Scientist: The surface this minibinder covers, on a PRD domain-containing protein from Thermoanaerobacteraceae, is mostly helical, with hydrophobic patches among charged residues.

The target is MNNTNVSLNTVIEEICKKEVVTEYEKNQLGELLKAIELKGGEKGFSFTSNRLILIGHHLLAFIRRIQNDSKLPPIESDLWKEISLSSKELSTEILQQYVQKQHKKLDSVEIFLLAVHFDVSKLE

The 73-residue starting binder is MNEKEIVKARNERAIRLDKILLRYYEKLMEMIEKIENDEEDKKSIKPRVKSERQLYKIYLNLFKKYRKALRKQ

Backbone model:
């Protein structure tokens, strides 16, 4: 039980070594990573520490994009077919919950990019 | 397919997927570099892009690792 929390704390510490992260951002990142492990686990996903660090860096950038209403350029539509439905569903669930709390809209490119991480995790 | 070929195909798939992310971040870094080279926009270089720059560097290192591991098979 407590080992899972220590593991996420280590992931967040590694990210904070590379980034200047506010306490607010750290809390948001922690909640997202916890949700990913919990809801991902319910769907049969598991994540290496290295993958969680990459996801964490991605999520920090995502948090900042949402806070600043920044948008990412779109992806080519045929790339969507490369990503499994289960990874897209998990990505949608995680990100939709976050943006709803922030009273913001969720762009499909955000779903896609996080879903790629989830699909890679299936192969690790 | 034998076991060695299955593992190789799995690794190649993982690398191909991570390449999608790498190529996307390369595009973002090109856009960021254009903004940073504009003298009027230098003061508007924003903390928001620092995370994306750091993510790209981390991804480059990860991709080097994958290339090295794939060659040893």
């Amino acid at each position: 039980m407590n080992n899972t929390n220590v593991s996420l704390n280590t992931v967040i510490e590694e990210i904070c070594k590379k980034e200047v992260v506010t306490e607010y951002e750290k809390n948001q990142l922690g909640e997202l990573l916890k949700a990913i492990e919990l809801k991902g686990g319910e769907k049969g996903f598991s994540f290496t520490s290295n993958r969680l660090i990459l996801i964490g860096h991605h999520l920090l950038a995502f948090i900042r994009r949402i806070q600043n209403d920044s948008k990412l350029p779109p992806i080519e539509s045929d790339l969507w077919k490369e990503i499994s439905l289960s990874s897209k569903e998990l990505s949608t669930e995680i990100l939709q919950q976050y943006v709803q709390k922030q009273h913001k809209k969720l762009d499909s490119v955000e779903i896609f990019l996080l879903a790629v991480h989830f699909d890679v995790s299936k192969l690790e | 397919m034998n076991e060695k070929e299955i593992v190789k195909a799995r690794n190649e798939r993982a690398i191909r997927l991570d390449k999608i992310l790498l190529r996307y971040y390369e595009k973002l870094m090109e856009m960021i570099e254009k903004i940073e080279n504009d003298e009027e926009d230098k003061k508007s270089i924003k903390p928001r892009v620092k995370s994306e720059r750091q993510l790209y560097k981390i991804y480059l290192n990860l991709f080097k690792k994958y290339r090295k591991a794939l060659r040893k098979q």

Colleague: Two binder helices cover that surface. All structures and outcomes here are computed predictions, not measurements. Each design is compared with its parent, the best one so far.

Scientist: Does I20L/S51E make it a weaker binder?

Colleague: No, predicted binding is about unchanged, and the parent stays. In helix 1, residue 20 trades target L79 and F112 for E82. In helix 2, residue 51 trades packing against target A61 for a salt bridge with R64.

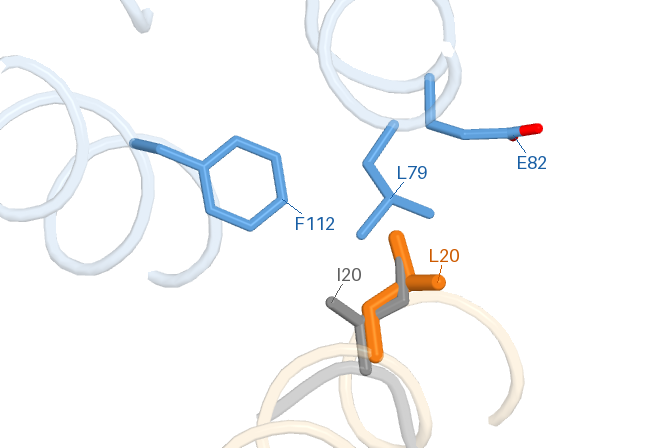
I20L near target L79, E82 and F112, with the old side chain gray, the new one orange and target residues blue. Here and below, any dashes link polar atoms that lie close in one sampled model; only those that persist from model to model count as bonds in the text.

Scientist: Is binding diminished in the R10Q variant?

Colleague: No, it is predicted to hold steady, and the parent stays. Glutamine in helix 1 still touches target L123 but loses arginine's hydrogen bonds to the K122 and L123 backbone, so these seem dispensable.

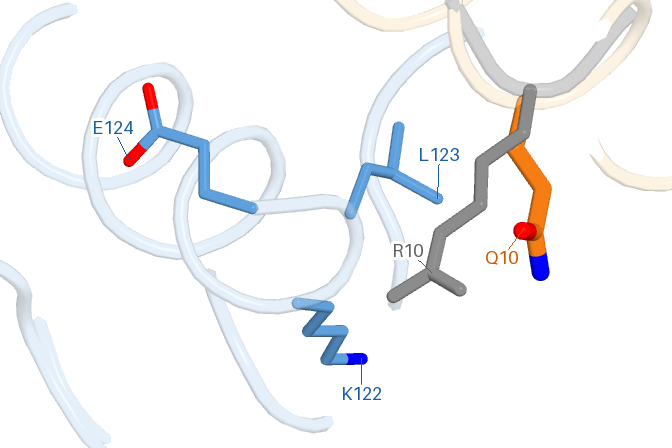
R10Q near target K122, L123 and E124.

Scientist: Would L21D strengthen the grip?

Colleague: No, the predicted grip is far weaker. Leucine in helix 1 nestles against target L113, V116 and H117. With aspartate the binder cannot be placed reliably, probably because burying a charge there is costly.

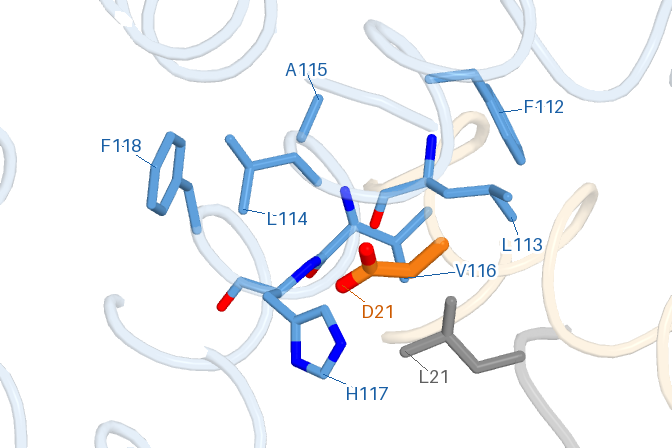
L21D laid onto the parent's pose, near target L113, V116 and H117.

Scientist: Does Q54R strengthen or weaken the complex?

Colleague: It strengthens the modelled complex, and this design becomes the parent. Glutamine in helix 2 lies against target K18 and E19. Arginine forms a salt bridge with E19, which apparently outweighs its closeness to the target's positive R64.

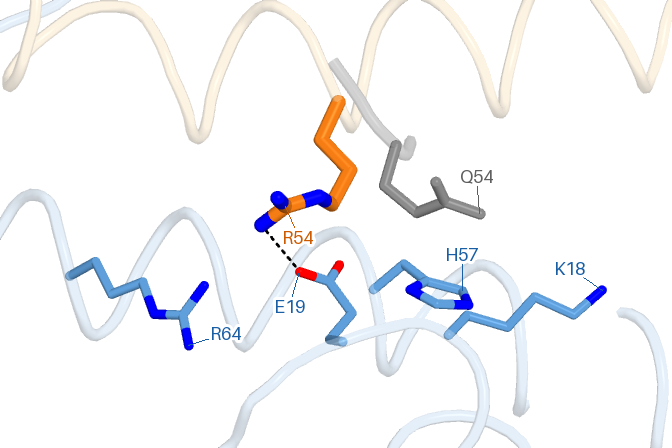
Q54R near target K18, E19 and R64.

Scientist: What consequence does D18F have?

Colleague: Predicted binding becomes far weaker. This helix 1 position still touches target V120 but loses its salt bridge with R51, for which a hydrophobic ring seems a poor substitute.

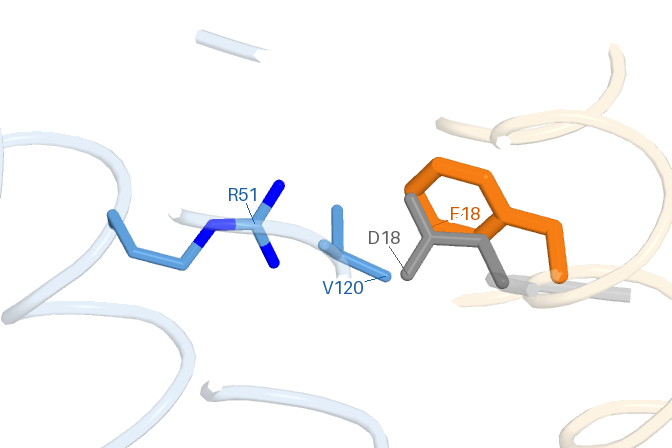
D18F near target R51 and V120.

Scientist: Will the target be bound less tightly after I58M/Y66F?

Colleague: Yes, less tightly in the prediction. In helix 2, residue 58 still meets target H57, while residue 66 goes from grazing target R51 to having no stable contact. This pair alone cannot show which mutation matters.

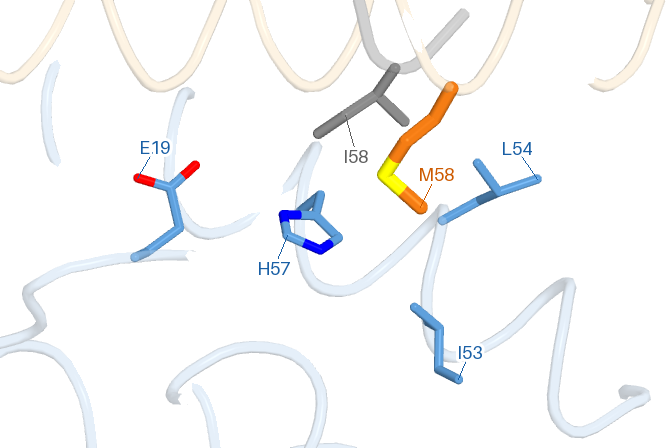
I58M near target L54 and H57.

Scientist: Does S51Q make it a weaker binder?

Colleague: Yes, it is predicted to be weaker. Serine only brushes target A61 and R64, whereas glutamine rests against R64. The contacts don't explain the loss.

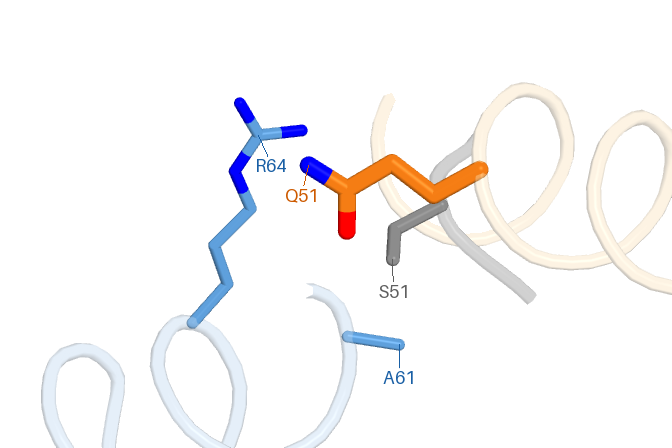
S51Q near target A61 and R64.

Scientist: Is binding diminished with A14I/L55R?

Colleague: Yes, computed binding is greatly diminished. In helix 1, residue 14 adds target V120 and E124 to its L123 contact. In helix 2, residue 55 leaves target H57 and H58 for a salt bridge with E19, close to positive R64. Binder R13 also loses its bridge to target D119. Lost packing and repulsion may both contribute.

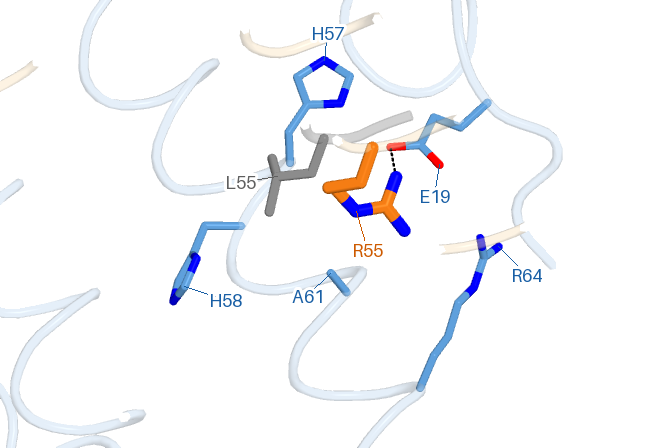
L55R near target E19, H57, H58 and R64.

Scientist: Would A14L/L55Y strengthen the grip?

Colleague: No, it weakens the predicted grip. Leucine adds target V120, while tyrosine keeps target H57 and H58, adding A61 and a hydrogen bond to H58. Elsewhere, binder Y24 loses target L72, so the larger side chains may disturb the fit.

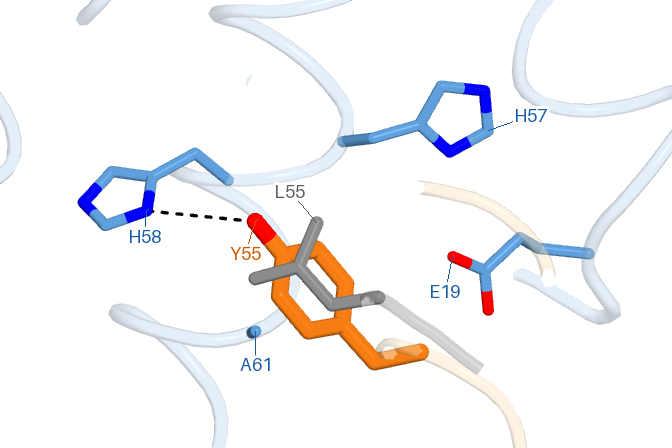
L55Y near target H57, H58 and A61.

Scientist: Does E52Y strengthen or weaken the complex?

Colleague: It greatly weakens the modelled complex. Glutamate in helix 2 forms a salt bridge with target R65, whereas tyrosine only skims R65 and L72. The lost charge pair is the likely cause.

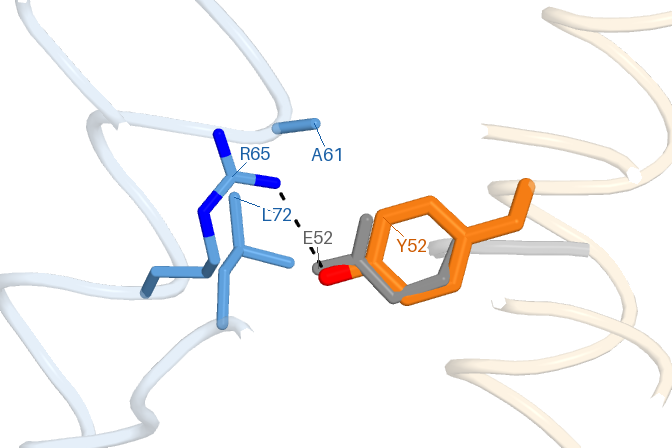
E52Y near target R65 and L72.

Scientist: What does L17V/I20H do to binding?

Colleague: Predicted binding becomes far weaker. In the parent's helix 1, L17 touches target D119 and V120, and I20 touches target E82 and F112. The variant has no dependable placement. Shortening one side chain and making the other polar may spoil the packing, but their effects can't be separated.

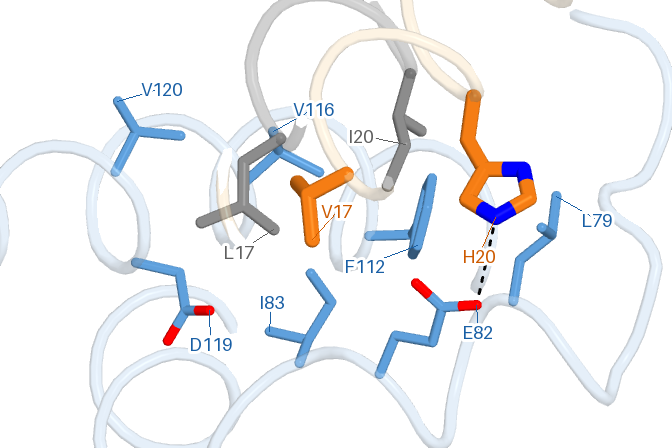
L17V/I20H near target E82, F112, D119 and V120.

Scientist: Will the target be held less tightly after E52V/I58T?

Colleague: Yes, that is the prediction. Threonine keeps the contact with target H57, but valine loses the salt bridge to target R65. That again suggests the charge matters, though either mutation could contribute.

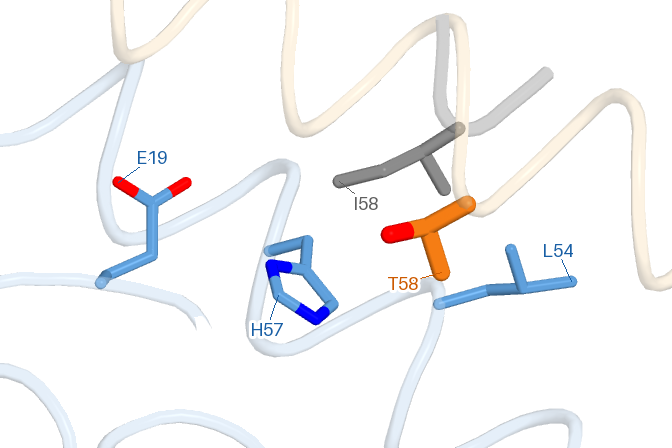
I58T near target L54 and H57.

Scientist: Does I58M alone make it a weaker binder?

Colleague: Yes, weaker as modelled. Methionine keeps target H57 and adds L54, while binder Y25 loses its hydrogen bond to target R65. The local contacts offer no clear reason.

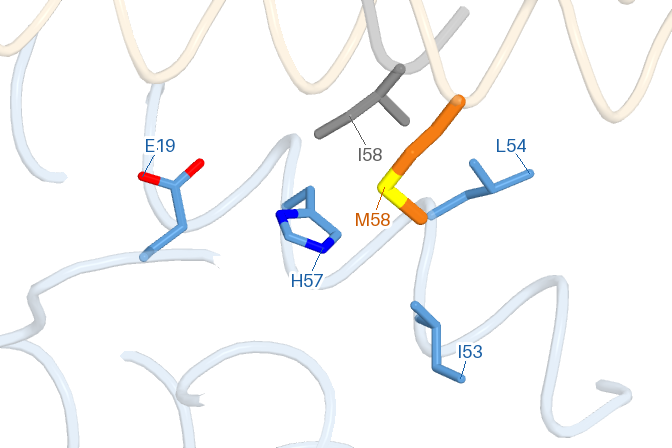
I58M near target I53, L54 and H57.

Scientist: Is binding diminished in the A14I/S51Q variant?

Colleague: No, predicted binding is enhanced, and this becomes the parent, with Q54R retained. Isoleucine reaches target V120 as well as L123. Glutamine, where serine made only glancing contact, hydrogen bonds to target E19 and R64 and leans on A61. Binder Y59 and F63 also gain target L54. Since S51Q alone does worse, the gain seems to need A14I, by itself or in partnership.

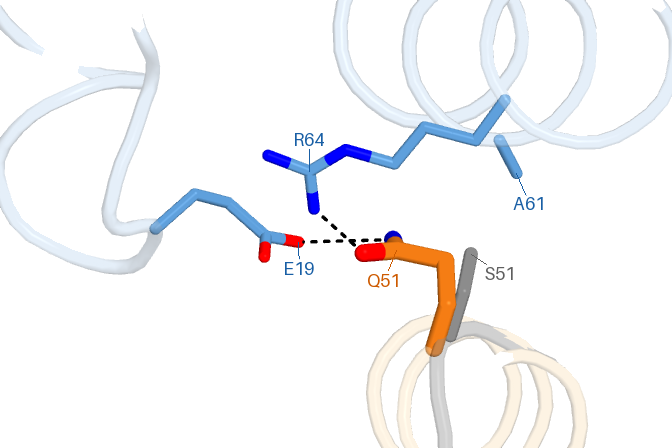
S51Q near target E19, A61 and R64.

Scientist: Would D18F strengthen this parent's grip?

Colleague: No, it weakens the computed grip. The salt bridge to target R51 goes again, and the ring merely grazes R51, L54 and V120.

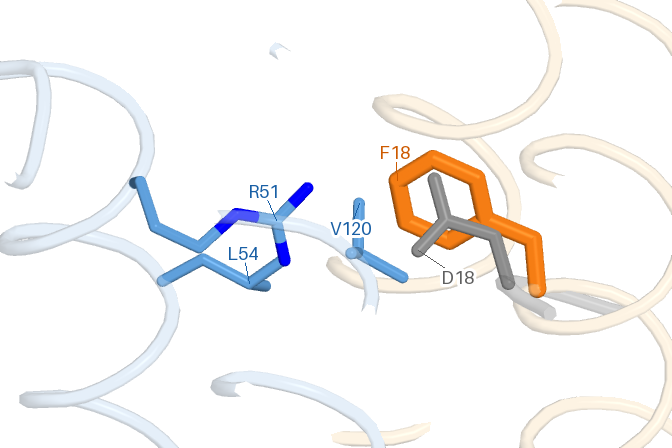
D18F near target R51, L54 and V120.

Scientist: Does I58M strengthen or weaken this complex?

Colleague: Neither, in the prediction, so the parent stays. Methionine keeps target H57 and gains L54, while binder Y59 and L62 lose that same leucine. The packing may simply be redistributed.

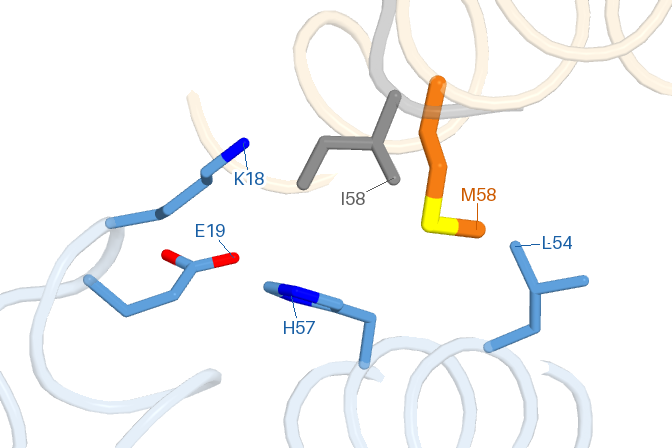
I58M near target E19, L54 and H57.

Scientist: What consequence does V7Q/D18F have?

Colleague: Binding is predicted to weaken. Residue 7 in helix 1 has no lasting target contact in either form. Phenylalanine reaches target L54 but gives up the R51 salt bridge, the likelier cause given how D18F fares alone.

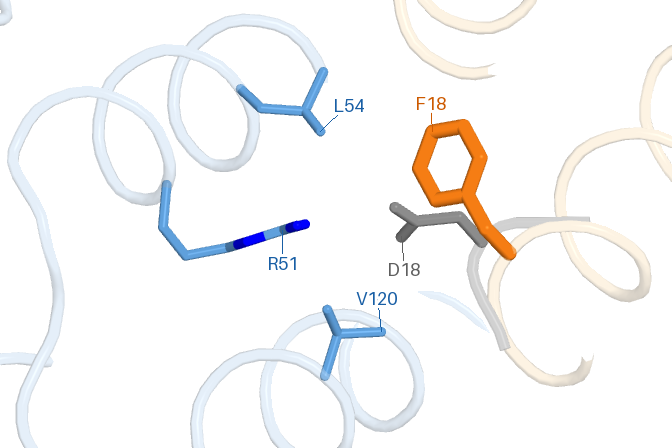
D18F near target R51, L54 and V120.

Scientist: Will the target be bound less tightly after E12M/L70V?

Colleague: Yes, less tightly as computed. Neither residue 12 in helix 1 nor residue 70 in helix 2 holds a target contact before or after. Binder F63 loses target L54, but the contacts give no direct explanation.

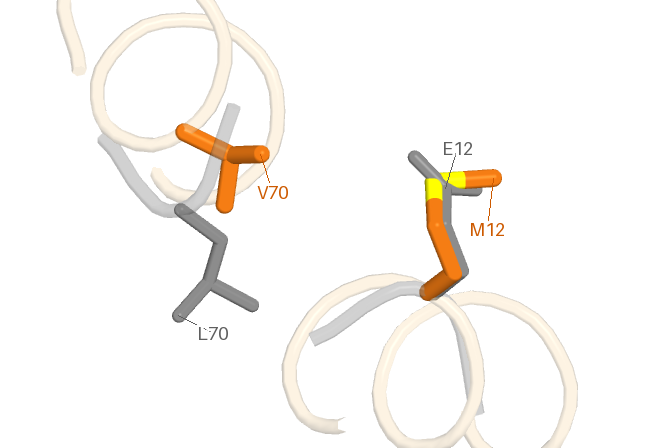
E12M/L70V, with no target residue close enough to draw.

Scientist: Does D18F/I58M make it a weaker binder?

Colleague: Yes, it is expected to be weaker. Both new side chains touch target L54, but the bridge to R51 is gone, and binder L21 loses target L113 and H117. The single mutations on this parent point to D18F.

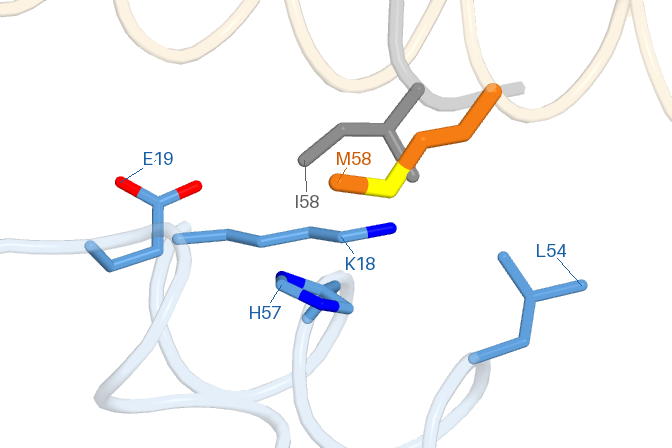
I58M near target K18, L54 and H57.

Scientist: Which design is best overall?

Colleague: The one carrying A14I/S51Q/Q54R. It has a confidently modelled interface and is predicted to bind far better than the start.

Its sequence is MNEKEIVKARNERIIRLDKILLRYYEKLMEMIEKIENDEEDKKSIKPRVKQERRLYKIYLNLFKKYRKALRKQ

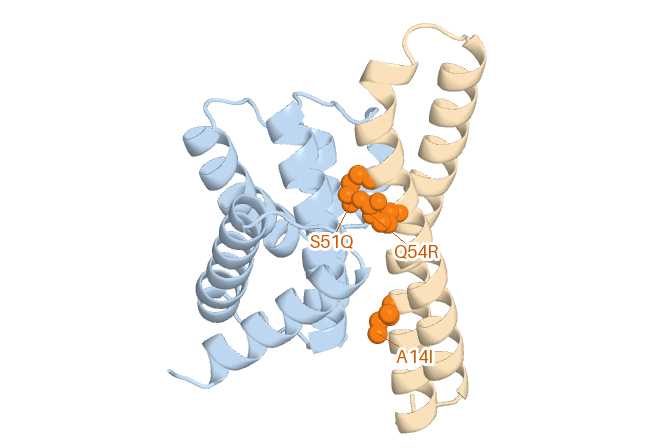
The final complex, with the target pale blue, the binder pale orange and the A14I/S51Q/Q54R side chains as orange spheres.

Scientist: So what does this target want from a binder?

Colleague: The predictions favor a hydrophobic face on helix 1, with binder I14, L17, I20 and L21 covering target F112, L113, V116, V120 and L123. Binder Y24, never varied, lies along the loop around target P73. On helix 2, they favor keeping binder L55 and I58 against target H57.

Around that packing, they favor complementary polar groups: binder D18 and E52 facing target R51 and R65, binder R54 facing target E19, and binder Q51, when paired with I14, hydrogen bonding to target E19 and R64. They argue against putting a charge like aspartate at binder position 21, swapping either of those two acids for a hydrophobic residue, or enlarging a side chain merely to add contacts.